Engineer: The target is a HEAT repeat domain-containing protein from Actinomycetes, and the binder is an 86-residue minibinder.

Target sequence: MSDLTQLTRDLIESTHEQDTSRIPDSVRYFIEKVTFSTPEDILSAVHEVLADDWMAMPVWARNLAYRLVCLQRPDDAEVLREAAADLFSFGPDWDEVAEELRARATQLEN

Starting binder: RKVKKLFKKLVKEFYKNIPNIDPEDAKMIKNVLKFLGELIEKLEEEGTEEMFEKVYTALKRLKVIFPPSLQPLIDEIIEELIRERQ

A model of the two together, with the target as the first chain:
């Protein structure tokens, strides 16, 4: 189990959102790790956590993870489609972003 | 020094625009801003090249989550960070 996977599980266990001037350690560790991880490590961690409970990961954290993967792999159609599929699962507010990712993936496959 | 002033301006501008930002995006950006603020403080305390590269990379990668109207200010922070490296 990668360090990012463990930090993601730690984030899930401490999903207490307090309005403070300092971020909780679990949130800070997650953001730092995901920001500097490879797209392969990010995807592996997300897949492991979601296989356990697809609703456990906070929406903001999952959104951040997929945006970073797409940023690092902008020409990987499979990655773009996975990110789009995830966004479609949250309802219509994200559909425009998800469709942009899917359209890009289709363009790359041509 | 100027990096901190620009970063505080970024935070101020974000909170002015928060009513026009999707609530989940706002939550993500708040967490990212707190993280970036802590990194910038550490850079000022340590001043190492390793810490500079960390702050630089974080700003460049995390820029994508910010509304387009705020991204130029992030670019200004990056430019000032490079200038201060000397």
């Amino acid at each position: 189990m990668s360090d990012l996977t463990q930090l993601t599980r730690d984030l899930i266990e401490s999903t207490h959102e307090q309005d403070t001037s300092r971020i909780p350690d679990s949130v800070r560790y997650f953001i730092e790790k995901v920001t500097f991880s490879t797209p392969e490590d990010i995807l592996s961690a997300v897949h492991e956590v979601l296989a356990d409970d697809w609703m456990a990961m906070p929406v903001w954290a999952r959104n951040l993870a997929y945006r970073l993967v797409c940023l690092q792999r902008p020409d990987d159609a499979e990655v773009l489609r996975e990110a789009a599929a995830d966004l479609f699962s949250f309802g219509p507010d994200w559909d425009e972003v998800a469709e942009e990712l899917r359209a890009r993936a289709t363009q790359l496959e041509n | 020094r100027k990096v901190k002033k620009l970063f505080k301006k970024l935070v101020k501008e974000f909170y002015k625009n928060i009513p026009n930002i999707d609530p989940e995006d706002a939550k993500m950006i708040k967490n990212v801003l707190k993280f970036l603020g802590e990194l910038i403080e550490k850079l000022e305390e340590e001043g190492t090249e390793e810490m500079f590269e960390k702050v630089y990379t974080a700003l460049k990668r995390l820029k994508v989550i910010f509304p387009p109207s705020l991204q130029p200010l992030i670019d200004e922070i990056i430019e000032e960070l490079i200038r201060e490296r000397q």

Where do they meet?

Analyst: Binder helices 2 and 3 lie against a mostly helical site, where the target mixes aromatic Phe36, Trp60 and Trp94 with charged Arg28, Glu32, Arg67 and Asp93. Every structure and effect I describe is computed, not measured.

Engineer: Is the target predicted to be bound less tightly after the binder mutations K27S and E38Y?

Analyst: No, about equally tightly. Binder Ser27 gives up most of lysine's contact with target Trp60, and Tyr38 trades a salt bridge to target Arg28 for a hydrogen bond and packing. Gains and losses may cancel. The starting binder remains the working design.

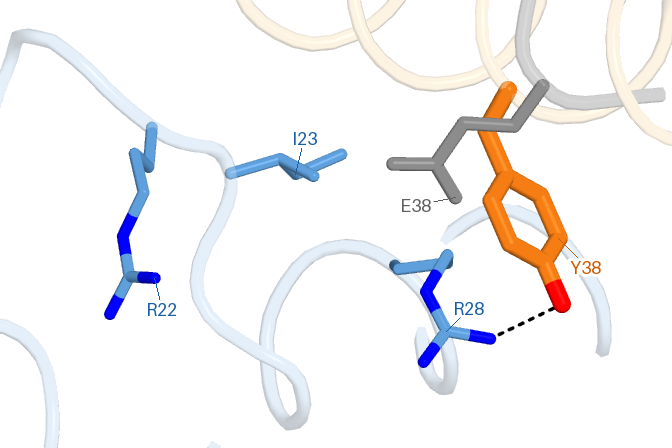
E38Y near target Ile23 and Arg28, with the old side chain gray, the new one orange and target residues blue. Dashes in these pictures mark polar contacts in a single prediction; the description keeps to bonds found in a majority of the models.

Engineer: Do K54Y and I65E make the binder bind better?

Analyst: No, it is predicted to bind worse, so both are dropped. In helix 3, Tyr54 still rests against target Glu32 and Phe36, but a hydrogen bond replaces lysine's salt bridge to Glu32. Binder Glu65 gains a salt bridge to target Arg67, yet brings a charge against nonpolar Leu64. Either mutation could be responsible.

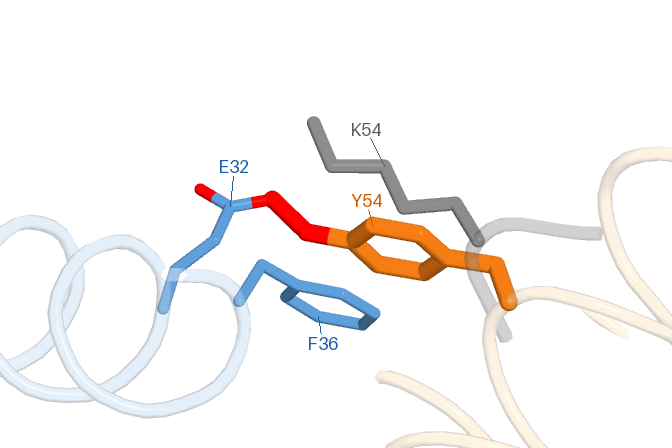
K54Y beside target Glu32 and Phe36.

Engineer: Would D25Q with M28Q be a step backward?

Analyst: No, a predicted step forward, and both enter the working design. In helix 2, Met28 lies against target Leu64, whereas Gln28 contacts target Trp60 and hydrogen bonds to its backbone and to Asn63. An amide can both donate and accept hydrogen bonds, which probably suits this spot. Binder Gln25 loses aspartate's salt bridge to target Arg67 but stays against Trp94. The credit belongs to the pair.

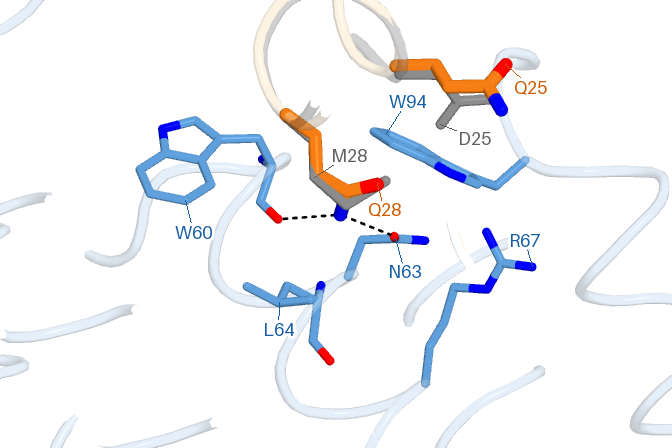
M28Q and D25Q among target Trp60, Asn63, Leu64, Arg67 and Trp94.

Engineer: Which direction does affinity move with D22G and T57I?

Analyst: Upward, in the prediction, so both are carried forward. Binder Asp22, in a loop, sits against target Asp93, and glycine plausibly relieves the repulsion between the two acids. In helix 3, Ile57 meets target Phe36 as threonine does, but offers the ring a more hydrophobic surface. Either or both may help.

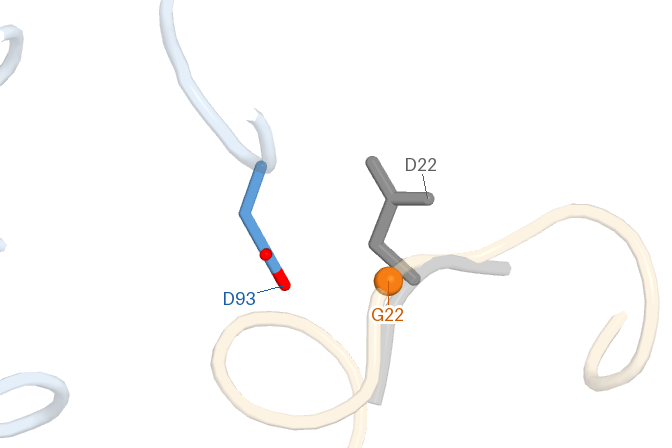
D22G next to target Asp93.

Engineer: Will the target be held less tightly after E24I and N31F?

Analyst: No, the modelled hold is about equal, and neither is kept. Binder Ile24 adds contact with target Trp60 but loses a backbone hydrogen bond to Asp93. Binder Phe31 retains asparagine's contacts with target Val27 and Trp60 and also reaches Ile23. The extra nonpolar contact brings no evident net gain.

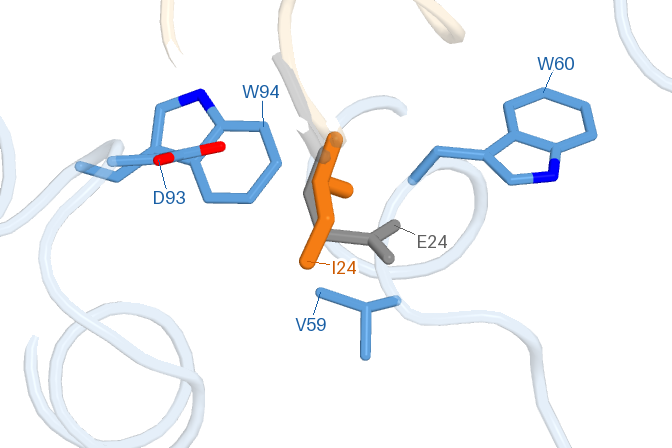
E24I with target Val59, Trp60, Asp93 and Trp94.

Engineer: Does N31F paired with L6K improve binding?

Analyst: No, predicted binding stays about the same, and the working design stands. Position 6, in binder helix 1, makes no lasting contact with the target as either residue. Phe31 here touches the same target residues as asparagine, Val27 and Trp60, so the ring seems merely tolerated.

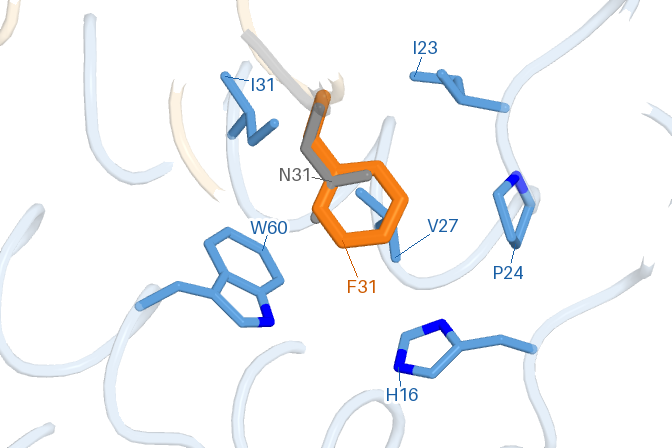
N31F near target Ile23, Val27, Ile31 and Trp60.

Engineer: Would E24I with K34L set the binder back?

Analyst: No, it is computed to stand still, so neither is adopted. Binder Ile24 again exchanges the bond to target Asp93 for contact with Trp60. Binder Leu34 leans on target Ile23 just as lysine does, suggesting that lysine's hydrocarbon stem already does the job.

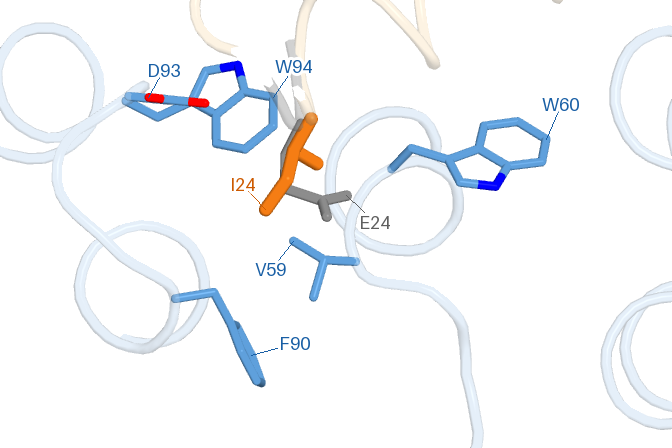
E24I amid target Val59, Trp60, Phe90, Asp93 and Trp94.

Engineer: Where does affinity go with E24Q and R61Q?

Analyst: Nowhere; the prediction stays put, as does the working design. Binder Gln24 preserves glutamate's contacts. In helix 3, Gln61 keeps arginine's hydrogen bond to the backbone of target Thr35, though it no longer reaches Leu71. Neither charge looks essential.

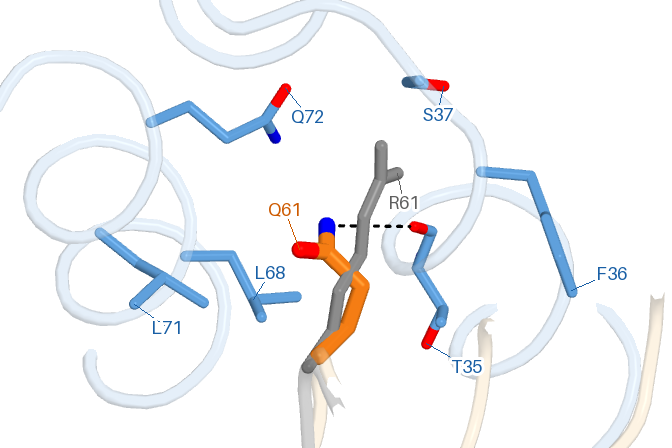
R61Q near target Thr35, Phe36 and Leu71.

Engineer: Will binding be looser after R61N and V64Y?

Analyst: Yes, it is expected to loosen, and both are left behind. Binder Asn61 still bonds to the backbone of target Thr35 but no longer packs against that residue. Binder Tyr64 keeps a backbone hydrogen bond to target Arg67 while its packing shifts from Arg67 to Leu71. The shorter residue at 61 or the bulkier one at 64 may fit less well.

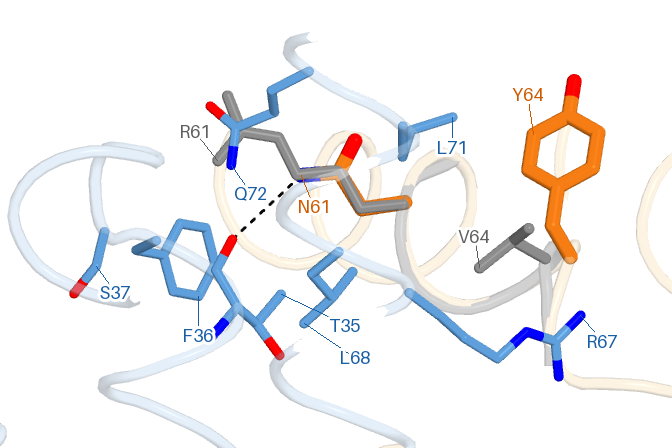
R61N and V64Y with target Thr35, Arg67 and Leu71.

Engineer: Do E24Y and Q28Y give better binding?

Analyst: No, predicted binding is far worse, and the variant is discarded. Binder Tyr28 touches target Trp60 but lacks glutamine's hydrogen bonds to that backbone and to Asn63. Binder Tyr24 moves from target Trp94 to Trp60 and loses the bond to Asp93. Neighbouring binder Gln25 and Lys27 lose contacts too, as though the large rings unseat this end of helix 2.

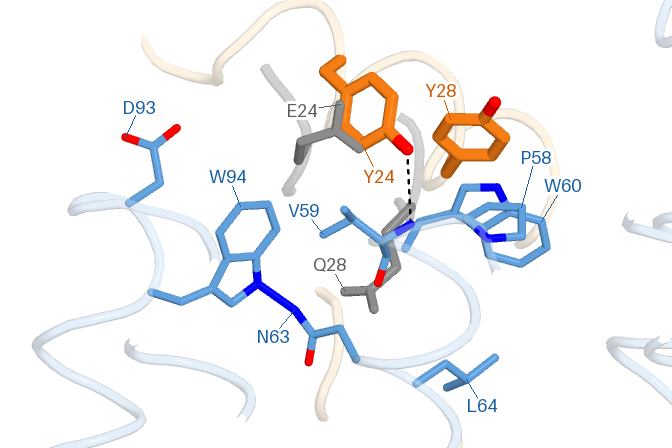
E24Y and Q28Y among target Val59, Trp60, Asn63, Asp93 and Trp94.

Engineer: Would K34Q with F35D be a step backward?

Analyst: Yes, modelled binding worsens greatly, so neither stays. Binder Gln34 keeps the contact with target Ile23. Binder Phe35 covers target Ile31 and Glu32, while aspartate offers less surface and puts a negative charge beside that glutamate. That seems the likelier cause, although it is not isolated. Farther off, binder residues 24 and 25 lose their backbone bonds to target Asp93.

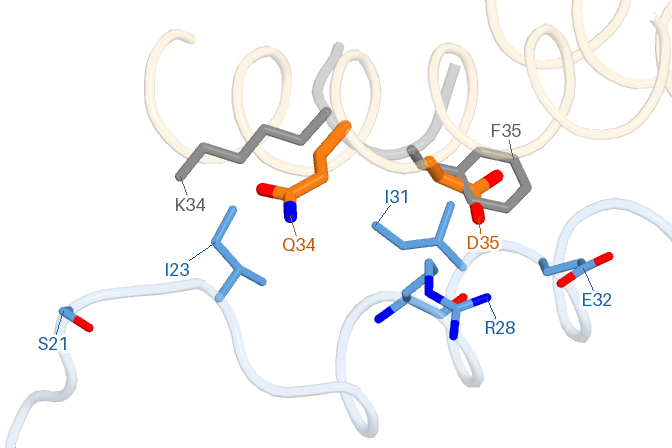
F35D and K34Q near target Ile23, Arg28, Ile31 and Glu32.

Engineer: Which way does affinity move with P23S and Q28M?

Analyst: Downward, by prediction, and the working design is unchanged. Binder residue 23 only grazes target Asp93 in either form. Binder Met28 spreads over target Trp60, Asn63, Leu64 and Trp94, but cannot make glutamine's hydrogen bonds. Broader packing apparently fails to repay that loss, though removing proline could also matter.

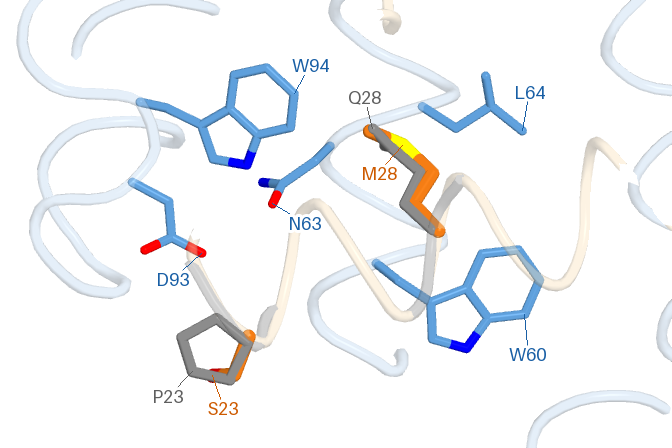
Q28M and P23S with target Trp60, Asn63, Leu64, Asp93 and Trp94.

Engineer: Will the target be bound less tightly after Q25F and V64M?

Analyst: Yes, less tightly in the prediction, so both are set aside. Binder Phe25 keeps glutamine's contacts and adds packing against target Asp93. Binder Met64 shifts its packing from target Arg67 to Leu71, which binder Arg61 stops touching. Other contacts are gained nearby, so the contacts do not clearly explain the decline.

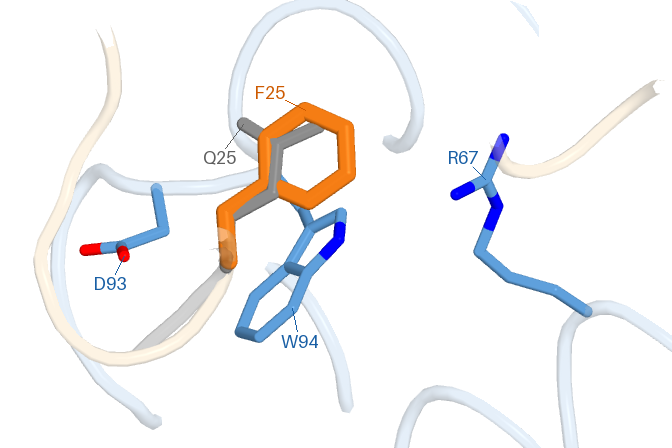
Q25F beside target Arg67, Asp93 and Trp94.

Engineer: Do Q28M and F35R strengthen binding?

Analyst: No, computed binding is weaker, and neither is retained. Met28 again replaces hydrogen bonds with packing. Binder Arg35 forms a salt bridge with target Glu32, but also approaches the target's positive Arg28. With opposite charges flanking this position, either sign risks repulsion.

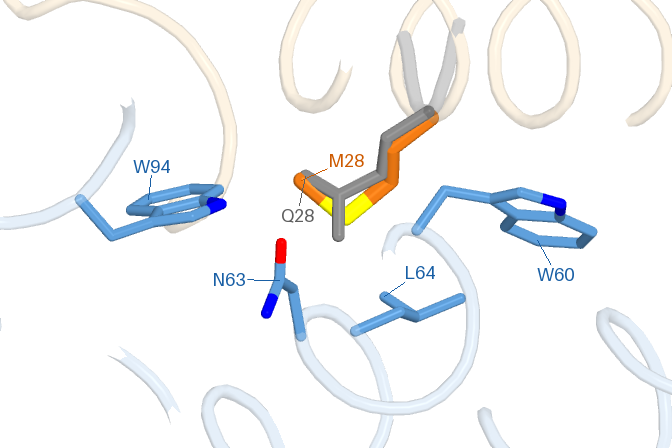
Q28M among target Trp60, Asn63, Leu64 and Trp94.

Engineer: Would K27T with Q28Y be a setback?

Analyst: Yes, a large predicted one, and the working design stands. Binder Thr27 loses lysine's contact with target Trp60. Binder Tyr28 lies against target Trp60, Leu64 and Trp94 without glutamine's hydrogen bonds, and the binder's backbone bonds to target Asp93 disappear. Two steep declines with different partners point toward Tyr28.

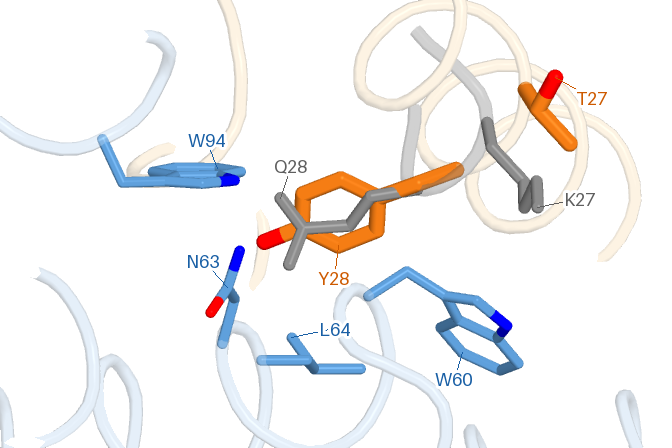
Q28Y and K27T near target Trp60, Asn63, Leu64 and Trp94.

Engineer: In which direction do Q25D and Q28M take affinity?

Analyst: Downward, as modelled, so both glutamines stay. This variant restores two starting residues. Binder Asp25 gains a hydrogen bond to target Trp94 but loses the backbone bond to Asp93. Binder Met28 touches target Trp60, Asn63 and Leu64 without hydrogen bonding. The glutamine pair thus seems to matter with Gly22 and Ile57 present too.

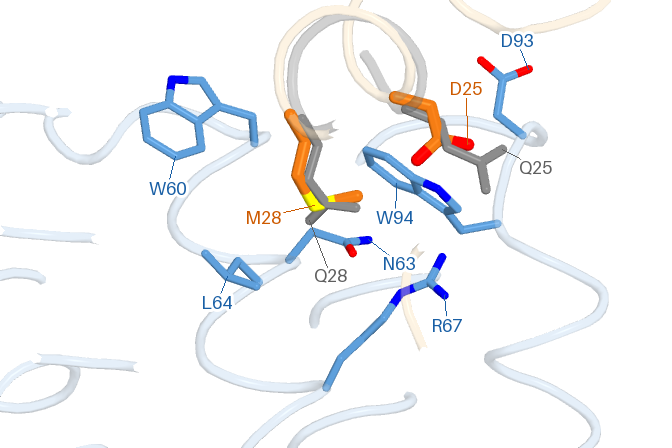
Q28M and Q25D with target Trp60, Asn63, Leu64, Arg67, Asp93 and Trp94.

Engineer: Will the target be held less tightly after Q28R and F35Y?

Analyst: Yes, a weaker hold is predicted, and neither is kept. Binder Arg28 hydrogen bonds to target Asn63 but not to the Trp60 backbone, and the binder's backbone bonds to target Asp93 are lost. Binder Tyr35 keeps phenylalanine's contacts and adds the target's own Arg28. The new arginine may be too long for its site, but the tyrosine could contribute.

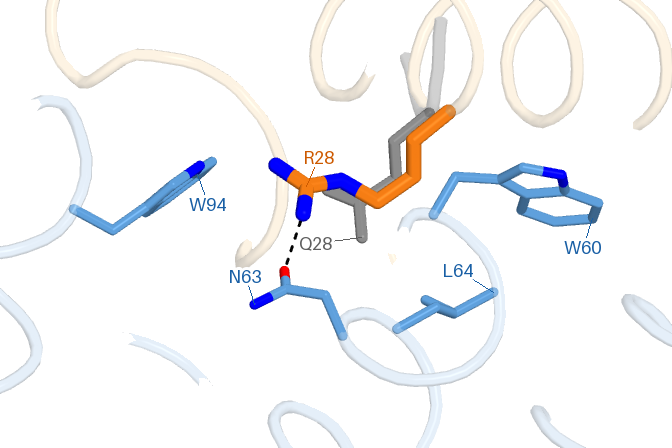
Q28R beside target Trp60, Asn63, Leu64 and Trp94.

Engineer: Which design comes out best overall?

Analyst: The one carrying D22G, D25Q, M28Q and T57I. It is predicted to bind far better than the start, and its interface is modelled with confidence.

Final binder: RKVKKLFKKLVKEFYKNIPNIGPEQAKQIKNVLKFLGELIEKLEEEGTEEMFEKVYIALKRLKVIFPPSLQPLIDEIIEELIRERQ

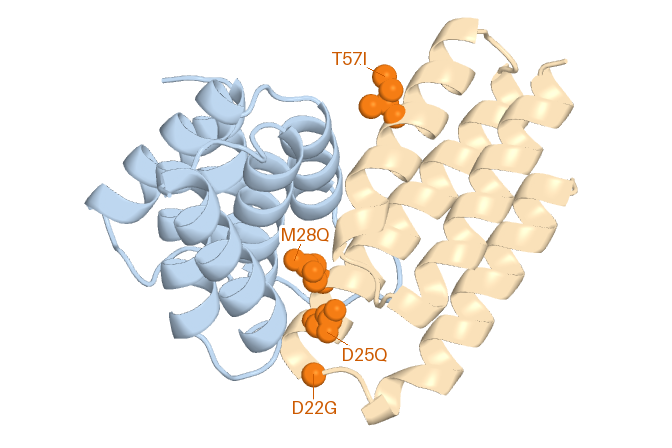
The whole final complex, with the target pale blue, the binder pale orange and side chains that differ from the start as orange spheres.

Engineer: What does this target want from a binder?

Analyst: The predictions favor glutamine at binder position 28, bonding to target Asn63 and the Trp60 backbone, together with Gln25 against target Trp94. They also favor the pairing of binder Gly22, which places no charge near target Asp93, with hydrophobic Ile57 on target Phe36. Since the mutations come in pairs, each single preference is an inference.

The favored interface also keeps an uncharged ring at binder 35 over target Ile31, a lysine at 54 facing target Glu32, a long hydrogen bond donor at 61 for target Thr35, and a compact valine at 64 against target Arg67. Binder positions 24, 31 and 34 accept some substitutions, but added hydrophobicity there brings no predicted gain. The predictions argue against charge at 35, larger residues at 64, and above all giving up glutamine's hydrogen bonds at 28 for more bulk or packing, especially with tyrosine.